Engineer: The target is large ribosomal subunit protein uL23 from Candidatus Gottesmanbacteria: MNFDQILLKPLITERSLREASLNNYTFLVDKHVDKKDIVEAVKRQFKVYVTGVRTVMMRGKKRMVGKKRTAVKARDYKKAIVSVKAGEKIDLFTVEGTEAKK

The starting design is a 94-residue minibinder: SYEEELERLYEEMKRLKREVVRKLRKKGLTNFARLFEKLFSIAISNFKDTGDTEQAREHFEFIYKQIKKKGADKYIEKKLLREIEELIEDLRNQ

Predicted structure:
């Protein structure tokens, strides 16, 4: 598998940025990607030393729709919380900046 | 239907992205335009892939707070800000 092709989508929320200040970066990944794949993809794509990976399965909500109560389910995915070596940063999680132009 | 509502929300997210970015660019605020284009794009892409309205709500709440925190709200219309608030509420009610 080409690890540059594993889709590492950042989750940028108030909570995930607080975690990023503690060197813990949150990504959305496909549910079939395992921790080993995540480590290699993060290391190759961002050139950081990974000290740990934790994943959480996010199960899509089931809803009953229509008079026949047909089940409809949102897609499952994983959250990957990736810990990196102190002093290293992943720039995707940067939301700094002020407007200098008029 | 639920699927139609998710598609409506997705189209609304894309519209709001375009309008916020356009207003900021028109005002010459290229750094804000770049930042919010990035934040909107990430939120929209994640929602397209997952359909997770609670995660999208958190993303758009963060975007809304950043618009206010950085003072970008002074350069976009109050109507547009209200539309973002309405999106957040629609996402919460799913």
């Amino acid at each position: 598998m080409n690890f540059d092709q594993i889709l590492l989508k950042p989750l940028i929320t108030e909570r995930s940025l607080r975690e990023a200040s503690l060197n813990n970066y949150t990504f959305l990944v496909d549910k079939h990607v395992d921790k080993k794949d995540i480590v290699e993809a993060v290391k190759r794509q961002f050139k950081v030393y990974v000290t740990g990976v934790r994943t959480v399965m996010m199960r899509g909500k089931k809803r009953m729709v229509g008079k026949k109560r047909t089940a409809v389910k949102a897609r499952d995915y994983k959250k990957a919380i990736v810990s990196v070596k102190a002093g290293e940063k992943i720039d995707l999680f940067t939301v700094e900046g002020t407007e200098a132009k008029k | 239907s639920y699927e139609e509502e998710l598609e409506r929300l997705y189209e609304e997210m894309k519209r709001l992205k375009r309008e916020v970015v356009r207003k900021l660019r028109k005002k010459g605020l290229t750094n804000f335009a770049r930042l919010f284009e990035k934040l909107f794009s990430i939120a929209i892409s994640n929602f397209k892939d997952t359909g997770d309205t609670e995660q999208a709500r958190e993303h758009f709440e963060f975007i809304y707070k950043q618009i206010k925190k950085k003072g970008a709200d002074k350069y976009i219309e109050k109507k547009l800000l209200r539309e973002i608030e309405e999106l957040i509420e629609d996402l919460r009610n799913q």

How does it sit?

Analyst: Structures and binding effects here are all predicted, with no binder made or tested. Helices 2 and 3 cover the target's Lys9 to Glu14 stretch and its loop around Val95 and Glu99, while helix 1 meets target Arg63 and Val72. Each mutant is compared with the working design, the best so far.

Engineer: What do Ile42Leu and Asp49Pro do in helix 2?

Analyst: They are predicted to impair binding. Leucine keeps isoleucine's packing against target Pro10 and Ile12, but proline loses the salt bridge to target Lys9 and the backbone hydrogen bond to target Arg75. Proline seems the likelier cause, though neither mutation is isolated.

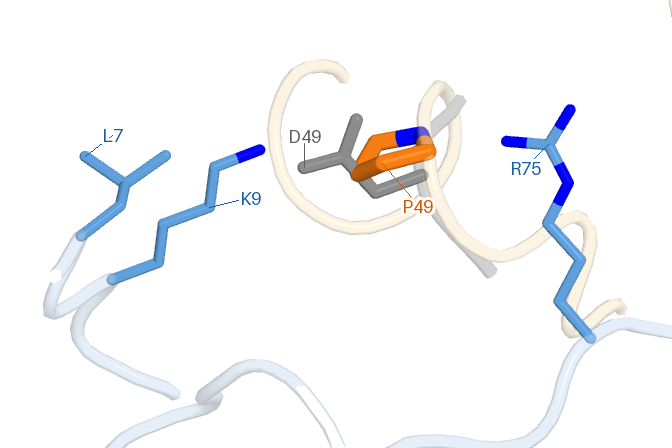
Asp49Pro, old side chain gray and new orange, with target Leu7, Lys9 and Arg75 in blue. Each close-up shows one of several predicted models, with close polar atoms joined by dashes; the text goes by what most predictions agree on, which may be fewer bonds.

Engineer: And Lys38Arg, in the same helix?

Analyst: It is predicted to be harmless, with no clear gain, so lysine stays. Both long, positive side chains donate hydrogen bonds to the backbone of target Leu92 and Thr94.

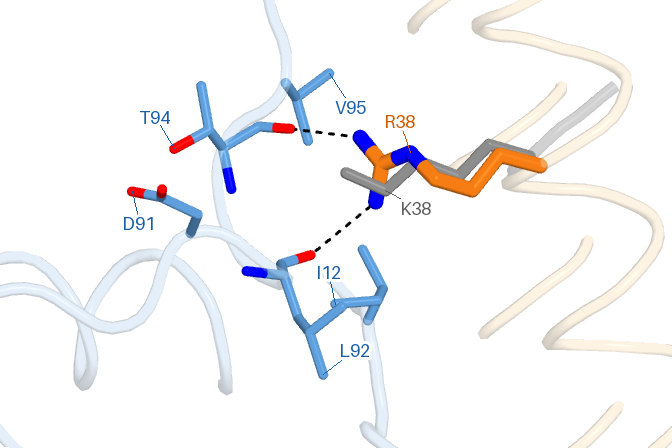
Lys38Arg beside target Leu92, Thr94 and Val95.

Engineer: What about Thr30Trp, where helix 2 begins?

Analyst: It is predicted to diminish binding sharply. Threonine only grazes target Glu99 and tryptophan finds no lasting partner, so the contacts don't explain so large an effect.

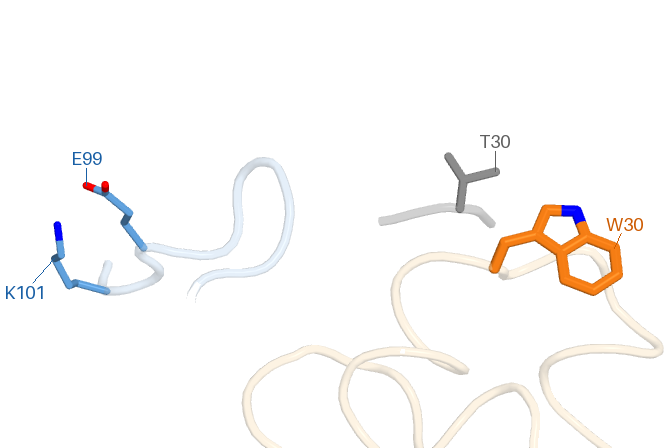
Thr30Trp with target Glu99 and Lys101.

Engineer: How does Phe62Leu fare in helix 3?

Analyst: It is predicted to improve binding, and joins the working design. Leucine gives up target Val95 but still rests against target Ile12, Thr13, Glu14 and Leu17. Binder Asn31 and Glu58 gain packing with target Glu99 and Thr13, respectively. A smaller hydrophobic side chain may let its neighbours settle closer.

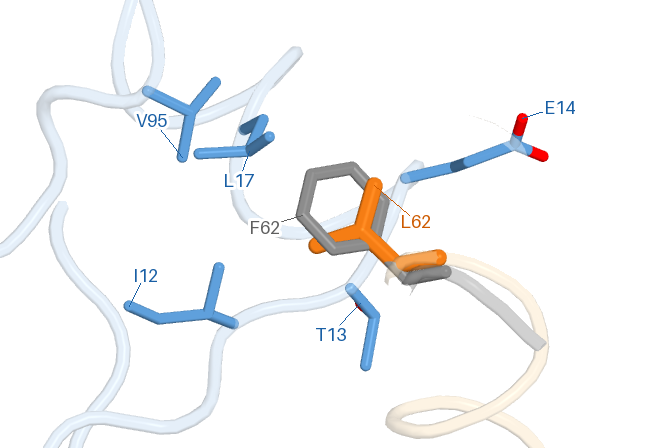
Phe62Leu among target Ile12, Thr13, Glu14, Leu17 and Val95.

Engineer: And Asn31Lys with Leu62Ser?

Analyst: This pair is predicted to be very harmful, leaving no reliable placement for the binder. Asn31 holds target Glu99 in the working design, and Leu62 covers target Ile12 and Leu17. Serine may be too small and polar for that patch, but lysine could contribute.

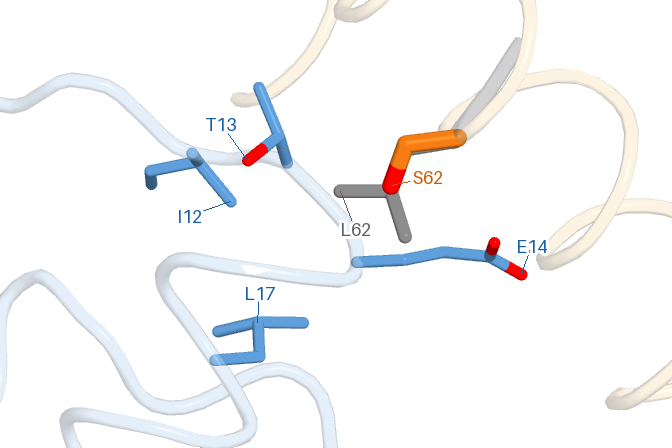
Leu62Ser laid onto the earlier design's pose, with target Ile12, Thr13, Glu14 and Leu17.

Engineer: What does Glu58Tyr do in helix 3?

Analyst: It is predicted to impair binding severely, and the bound arrangement becomes uncertain. Glutamate lies against target Thr13 and forms a salt bridge with target Arg15, which a bulky, neutral ring presumably cannot replace.

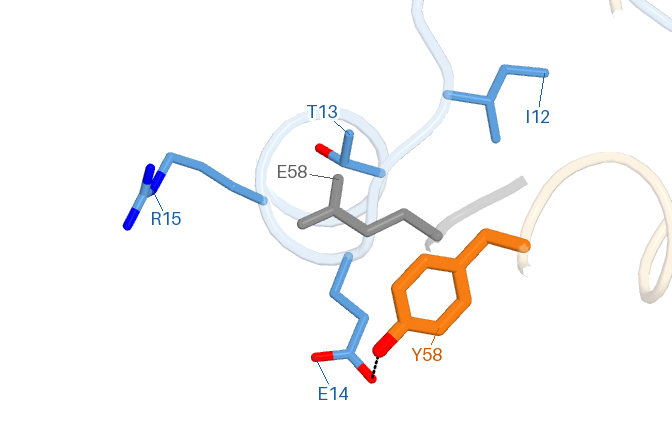
Glu58Tyr near target Thr13 and Arg15.

Engineer: What about Lys38Asp?

Analyst: The charge reversal is predicted to diminish binding. Aspartate cannot donate hydrogen bonds to the backbone of target Leu92 and Thr94, and binder residues 29 to 31 lose contacts with target Glu99. Since arginine is tolerated, this position seems to want a long, positive donor.

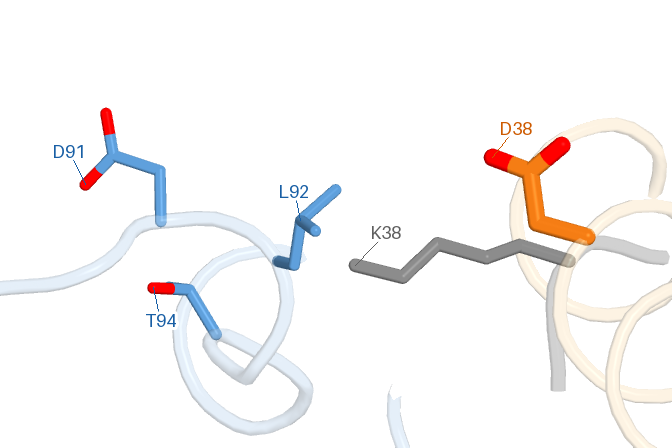
Lys38Asp with target Asp91, Leu92 and Thr94.

Engineer: And Leu35Glu in helix 2, with Gln94Arg at the binder's tail?

Analyst: Together they are predicted to be very harmful, and no dependable pose emerges. Leu35 normally touches target Val95, while Gln94's backbone bonds to target Arg63. A charge against valine is plausibly costly, though the two effects can't be separated.

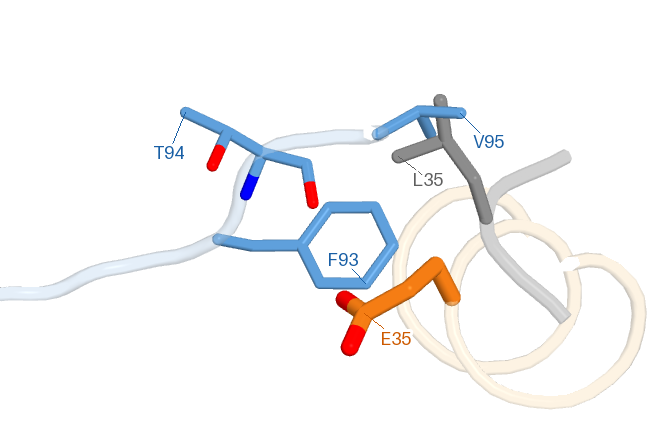
Leu35Glu beside target Phe93, Thr94 and Val95.

Engineer: How about Asn31Met, Phe32Tyr, Leu35Met and Gln94Arg?

Analyst: This mutant is predicted to impair binding greatly. The first three positions keep their contacts with target Val95, Thr98 and Glu99, but Arg94 releases target Arg63. Binder Leu39 also leaves target Ile12, and binder Lys70 loses its bond to target Val95. No single mutation can be blamed.

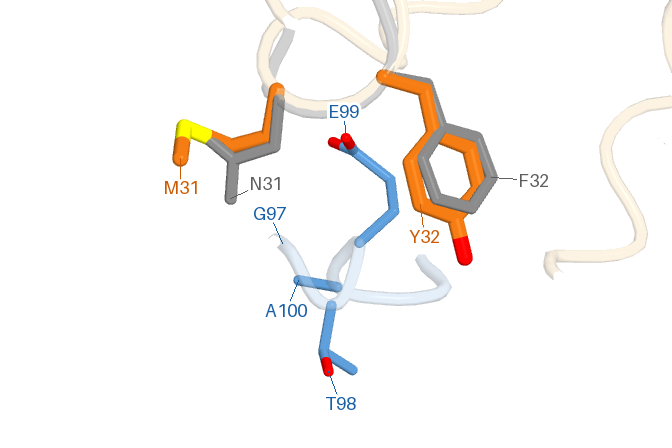
Phe32Tyr and Asn31Met along target Gly97 to Ala100.

Engineer: What of Glu3Asp in helix 1 and Leu29Ala in the following loop?

Analyst: They are predicted to boost binding, and both carry forward. Position 3 still just brushes target Val72, and alanine meets target Glu99 as leucine does. Binder Asp49 gains packing against target Lys9, but the contacts offer little other explanation.

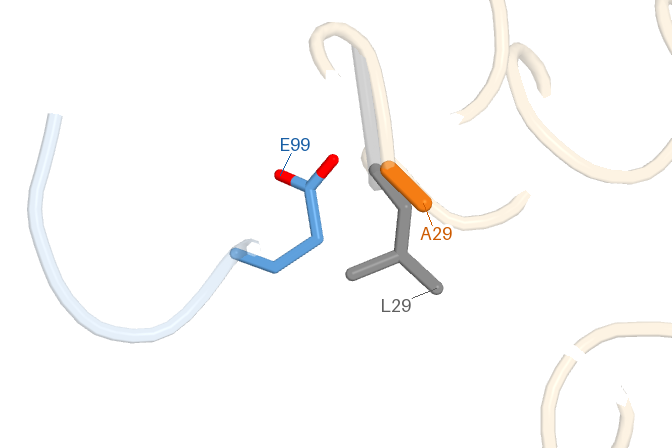
Leu29Ala next to target Glu99.

Engineer: And Ala29Ile with Phe32Leu?

Analyst: That combination is predicted to be harmful. Both positions trade target Glu99 for target Ala100, with isoleucine also reaching target Lys102. The backbone of binder residues 30 to 32 loses its hydrogen bonds to that glutamate, which probably outweighs the new packing.

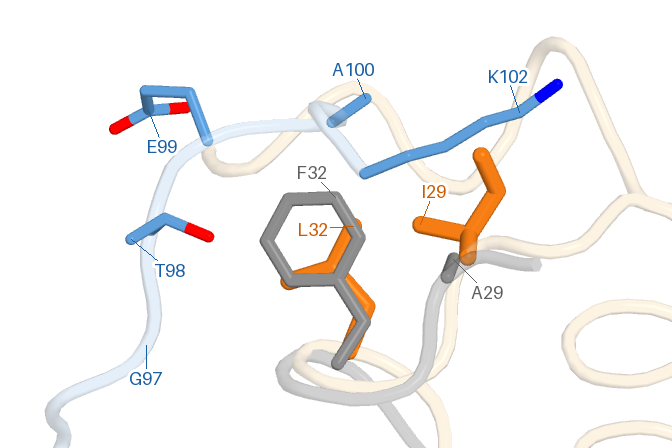
Phe32Leu and Ala29Ile with target Thr98, Glu99, Ala100 and Lys102.

Engineer: What happens with Leu35His and Leu62Phe?

Analyst: They are predicted to diminish binding greatly. Histidine keeps target Val95 and adds target Gly97, while phenylalanine drops target Thr13 and Glu14. Binder Lys38 also loses its bonds to the target backbone. The earlier comparison favors leucine at 62, but histidine's share is unclear.

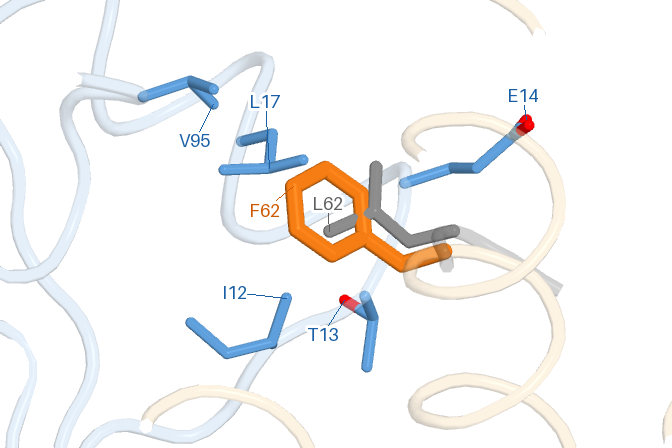
Leu62Phe among target Ile12, Thr13, Glu14, Leu17 and Val95.

Engineer: How about Gln55Tyr in helix 3 and Tyr75Phe in a loop?

Analyst: The pair is predicted to impair binding. Tyr55 retains target Leu11, adds target Met58 and Tyr77, and hydrogen-bonds to target Lys79. Position 75 loses a faint touch on target Glu99, and binder Thr50 leaves target Leu28. Added contacts evidently don't guarantee a gain, and the cause remains unclear.

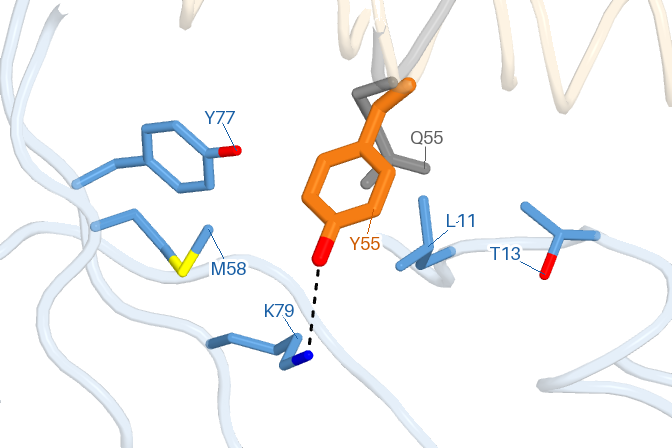
Gln55Tyr with target Leu11, Met58, Tyr77 and Lys79.

Engineer: And Lys38Gln with Leu62Arg?

Analyst: These are predicted to be very harmful, with no trustworthy pose. Glutamine shortens and neutralizes the donor to target Leu92 and Thr94, while arginine brings charge to the patch around target Ile12 and Leu17. Either could be responsible.

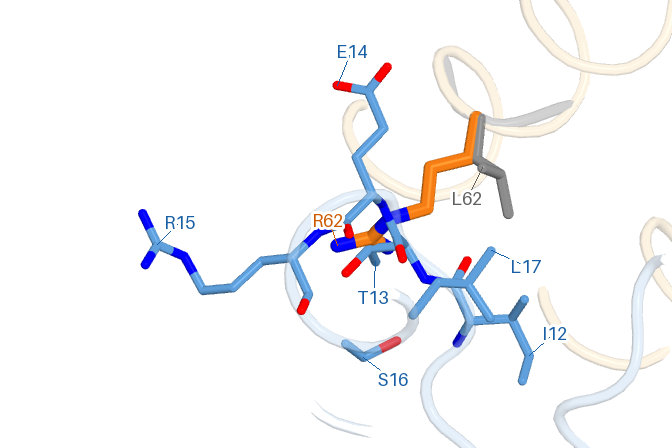
Leu62Arg laid onto the earlier design's pose, with target Ile12 to Leu17.

Engineer: What about Tyr2Arg, Phe32Ser, Ser45Asp and His59Ser?

Analyst: The set is predicted to be helpful, and all four enter the working design. Asp45 turns a hydrogen bond with target Lys9 into a salt bridge. Ser32 gives up target Thr98 but adds a hydrogen bond to target Glu99. Ser59 sheds histidine's packing yet keeps its bond to the backbone of target Ile12. Arg2 leaves target Arg63 and Val65 and sits near the like-charged target Lys61, while binder Leu6 and Glu7 gain contacts along target Thr70 to Val72. The new polar pairings may drive the gain, but none is isolated.

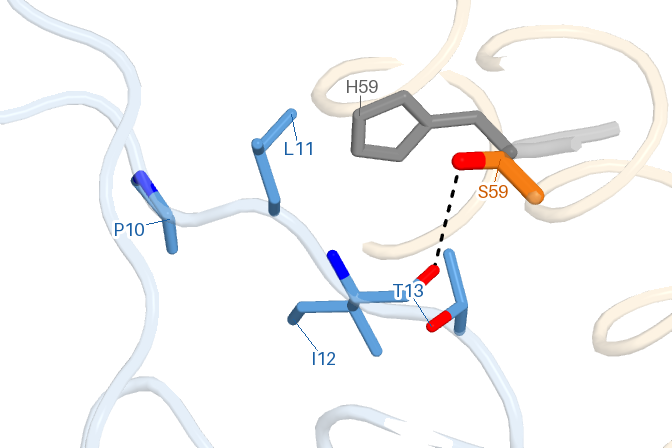
His59Ser beside target Pro10, Leu11, Ile12 and Thr13.

Engineer: What do Lys48Phe and Ser59Val do?

Analyst: They are predicted to impair binding strongly. The binder shifts, position 48 in helix 2 loses its backbone pairing with target Lys73, and valine lacks the hydroxyl that bonds to target Ile12. Both new residues only skim the target, so the lost hydrogen bonds may help set the pose.

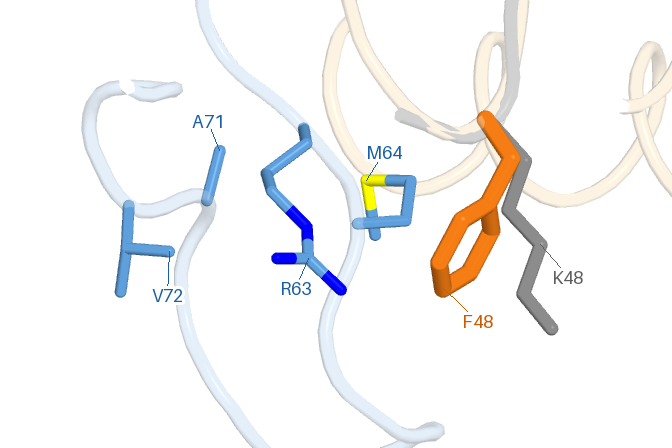
Lys48Phe with target Arg63, Met64, Ala71 and Val72.

Engineer: And Glu7Asp, Tyr10His, Asp49Tyr and Lys65Pro?

Analyst: This mutant is predicted to diminish binding sharply. Positions 7 and 10 let go of target Ala71 and Val72, and the binder moves. Tyr49 lies against target Lys9 and Tyr77 without aspartate's salt bridge. Pro65 loses the bridge to target Glu14 and may distort helix 3. Any of these could contribute.

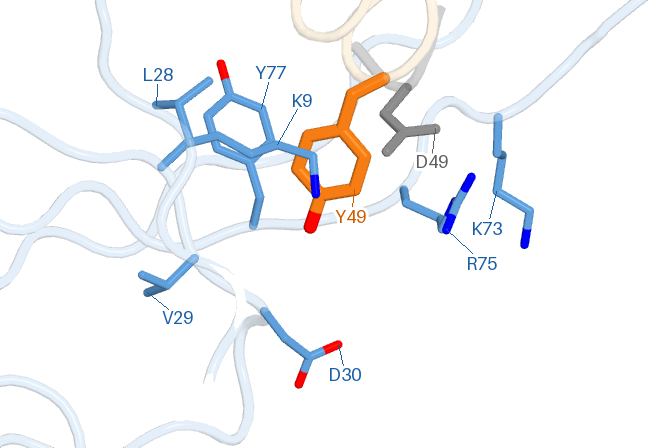
Asp49Tyr near target Lys9, Arg75 and Tyr77.

Engineer: Which design comes out best overall?

Analyst: The one carrying Tyr2Arg, Glu3Asp, Leu29Ala, Phe32Ser, Ser45Asp, His59Ser and Phe62Leu. Together these are predicted to improve binding greatly over the start, with a confidently modelled interface. Its sequence is: SRDEELERLYEEMKRLKREVVRKLRKKGATNSARLFEKLFSIAIDNFKDTGDTEQARESFELIYKQIKKKGADKYIEKKLLREIEELIEDLRNQ

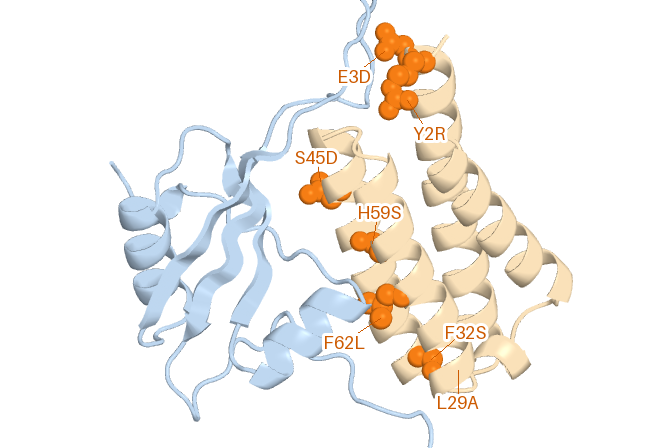
The final complex, target pale blue and binder pale orange, with side chains that differ from the start as orange spheres.

Engineer: So what does this target want from a binder?

Analyst: The predictions favor a hydrophobic centre with polar anchors around it. Binder Leu62 and Leu39 cover target Ile12, and binder Leu35 meets target Val95. Single mutations give the clearest evidence: leucine over phenylalanine at 62, lysine or arginine at 38 for the target backbone, glutamate over tyrosine at 58, and threonine over tryptophan at 30.

Less directly, they favor aspartates at 45 and 49 facing target Lys9, lysine at 65 facing target Glu14, and a hydrogen-bonding side chain at 59. The start of helix 2 should hold target Glu99, binder Glu7 and Tyr10 should lie along target Ala71 and Val72, and the binder backbone at 48 and 50 should pair with target Lys73 and Arg75.

They disfavor aspartate at 38 and, with less certainty because those mutations come in groups, polar or charged side chains at 35 and 62 and prolines in the contacting helices.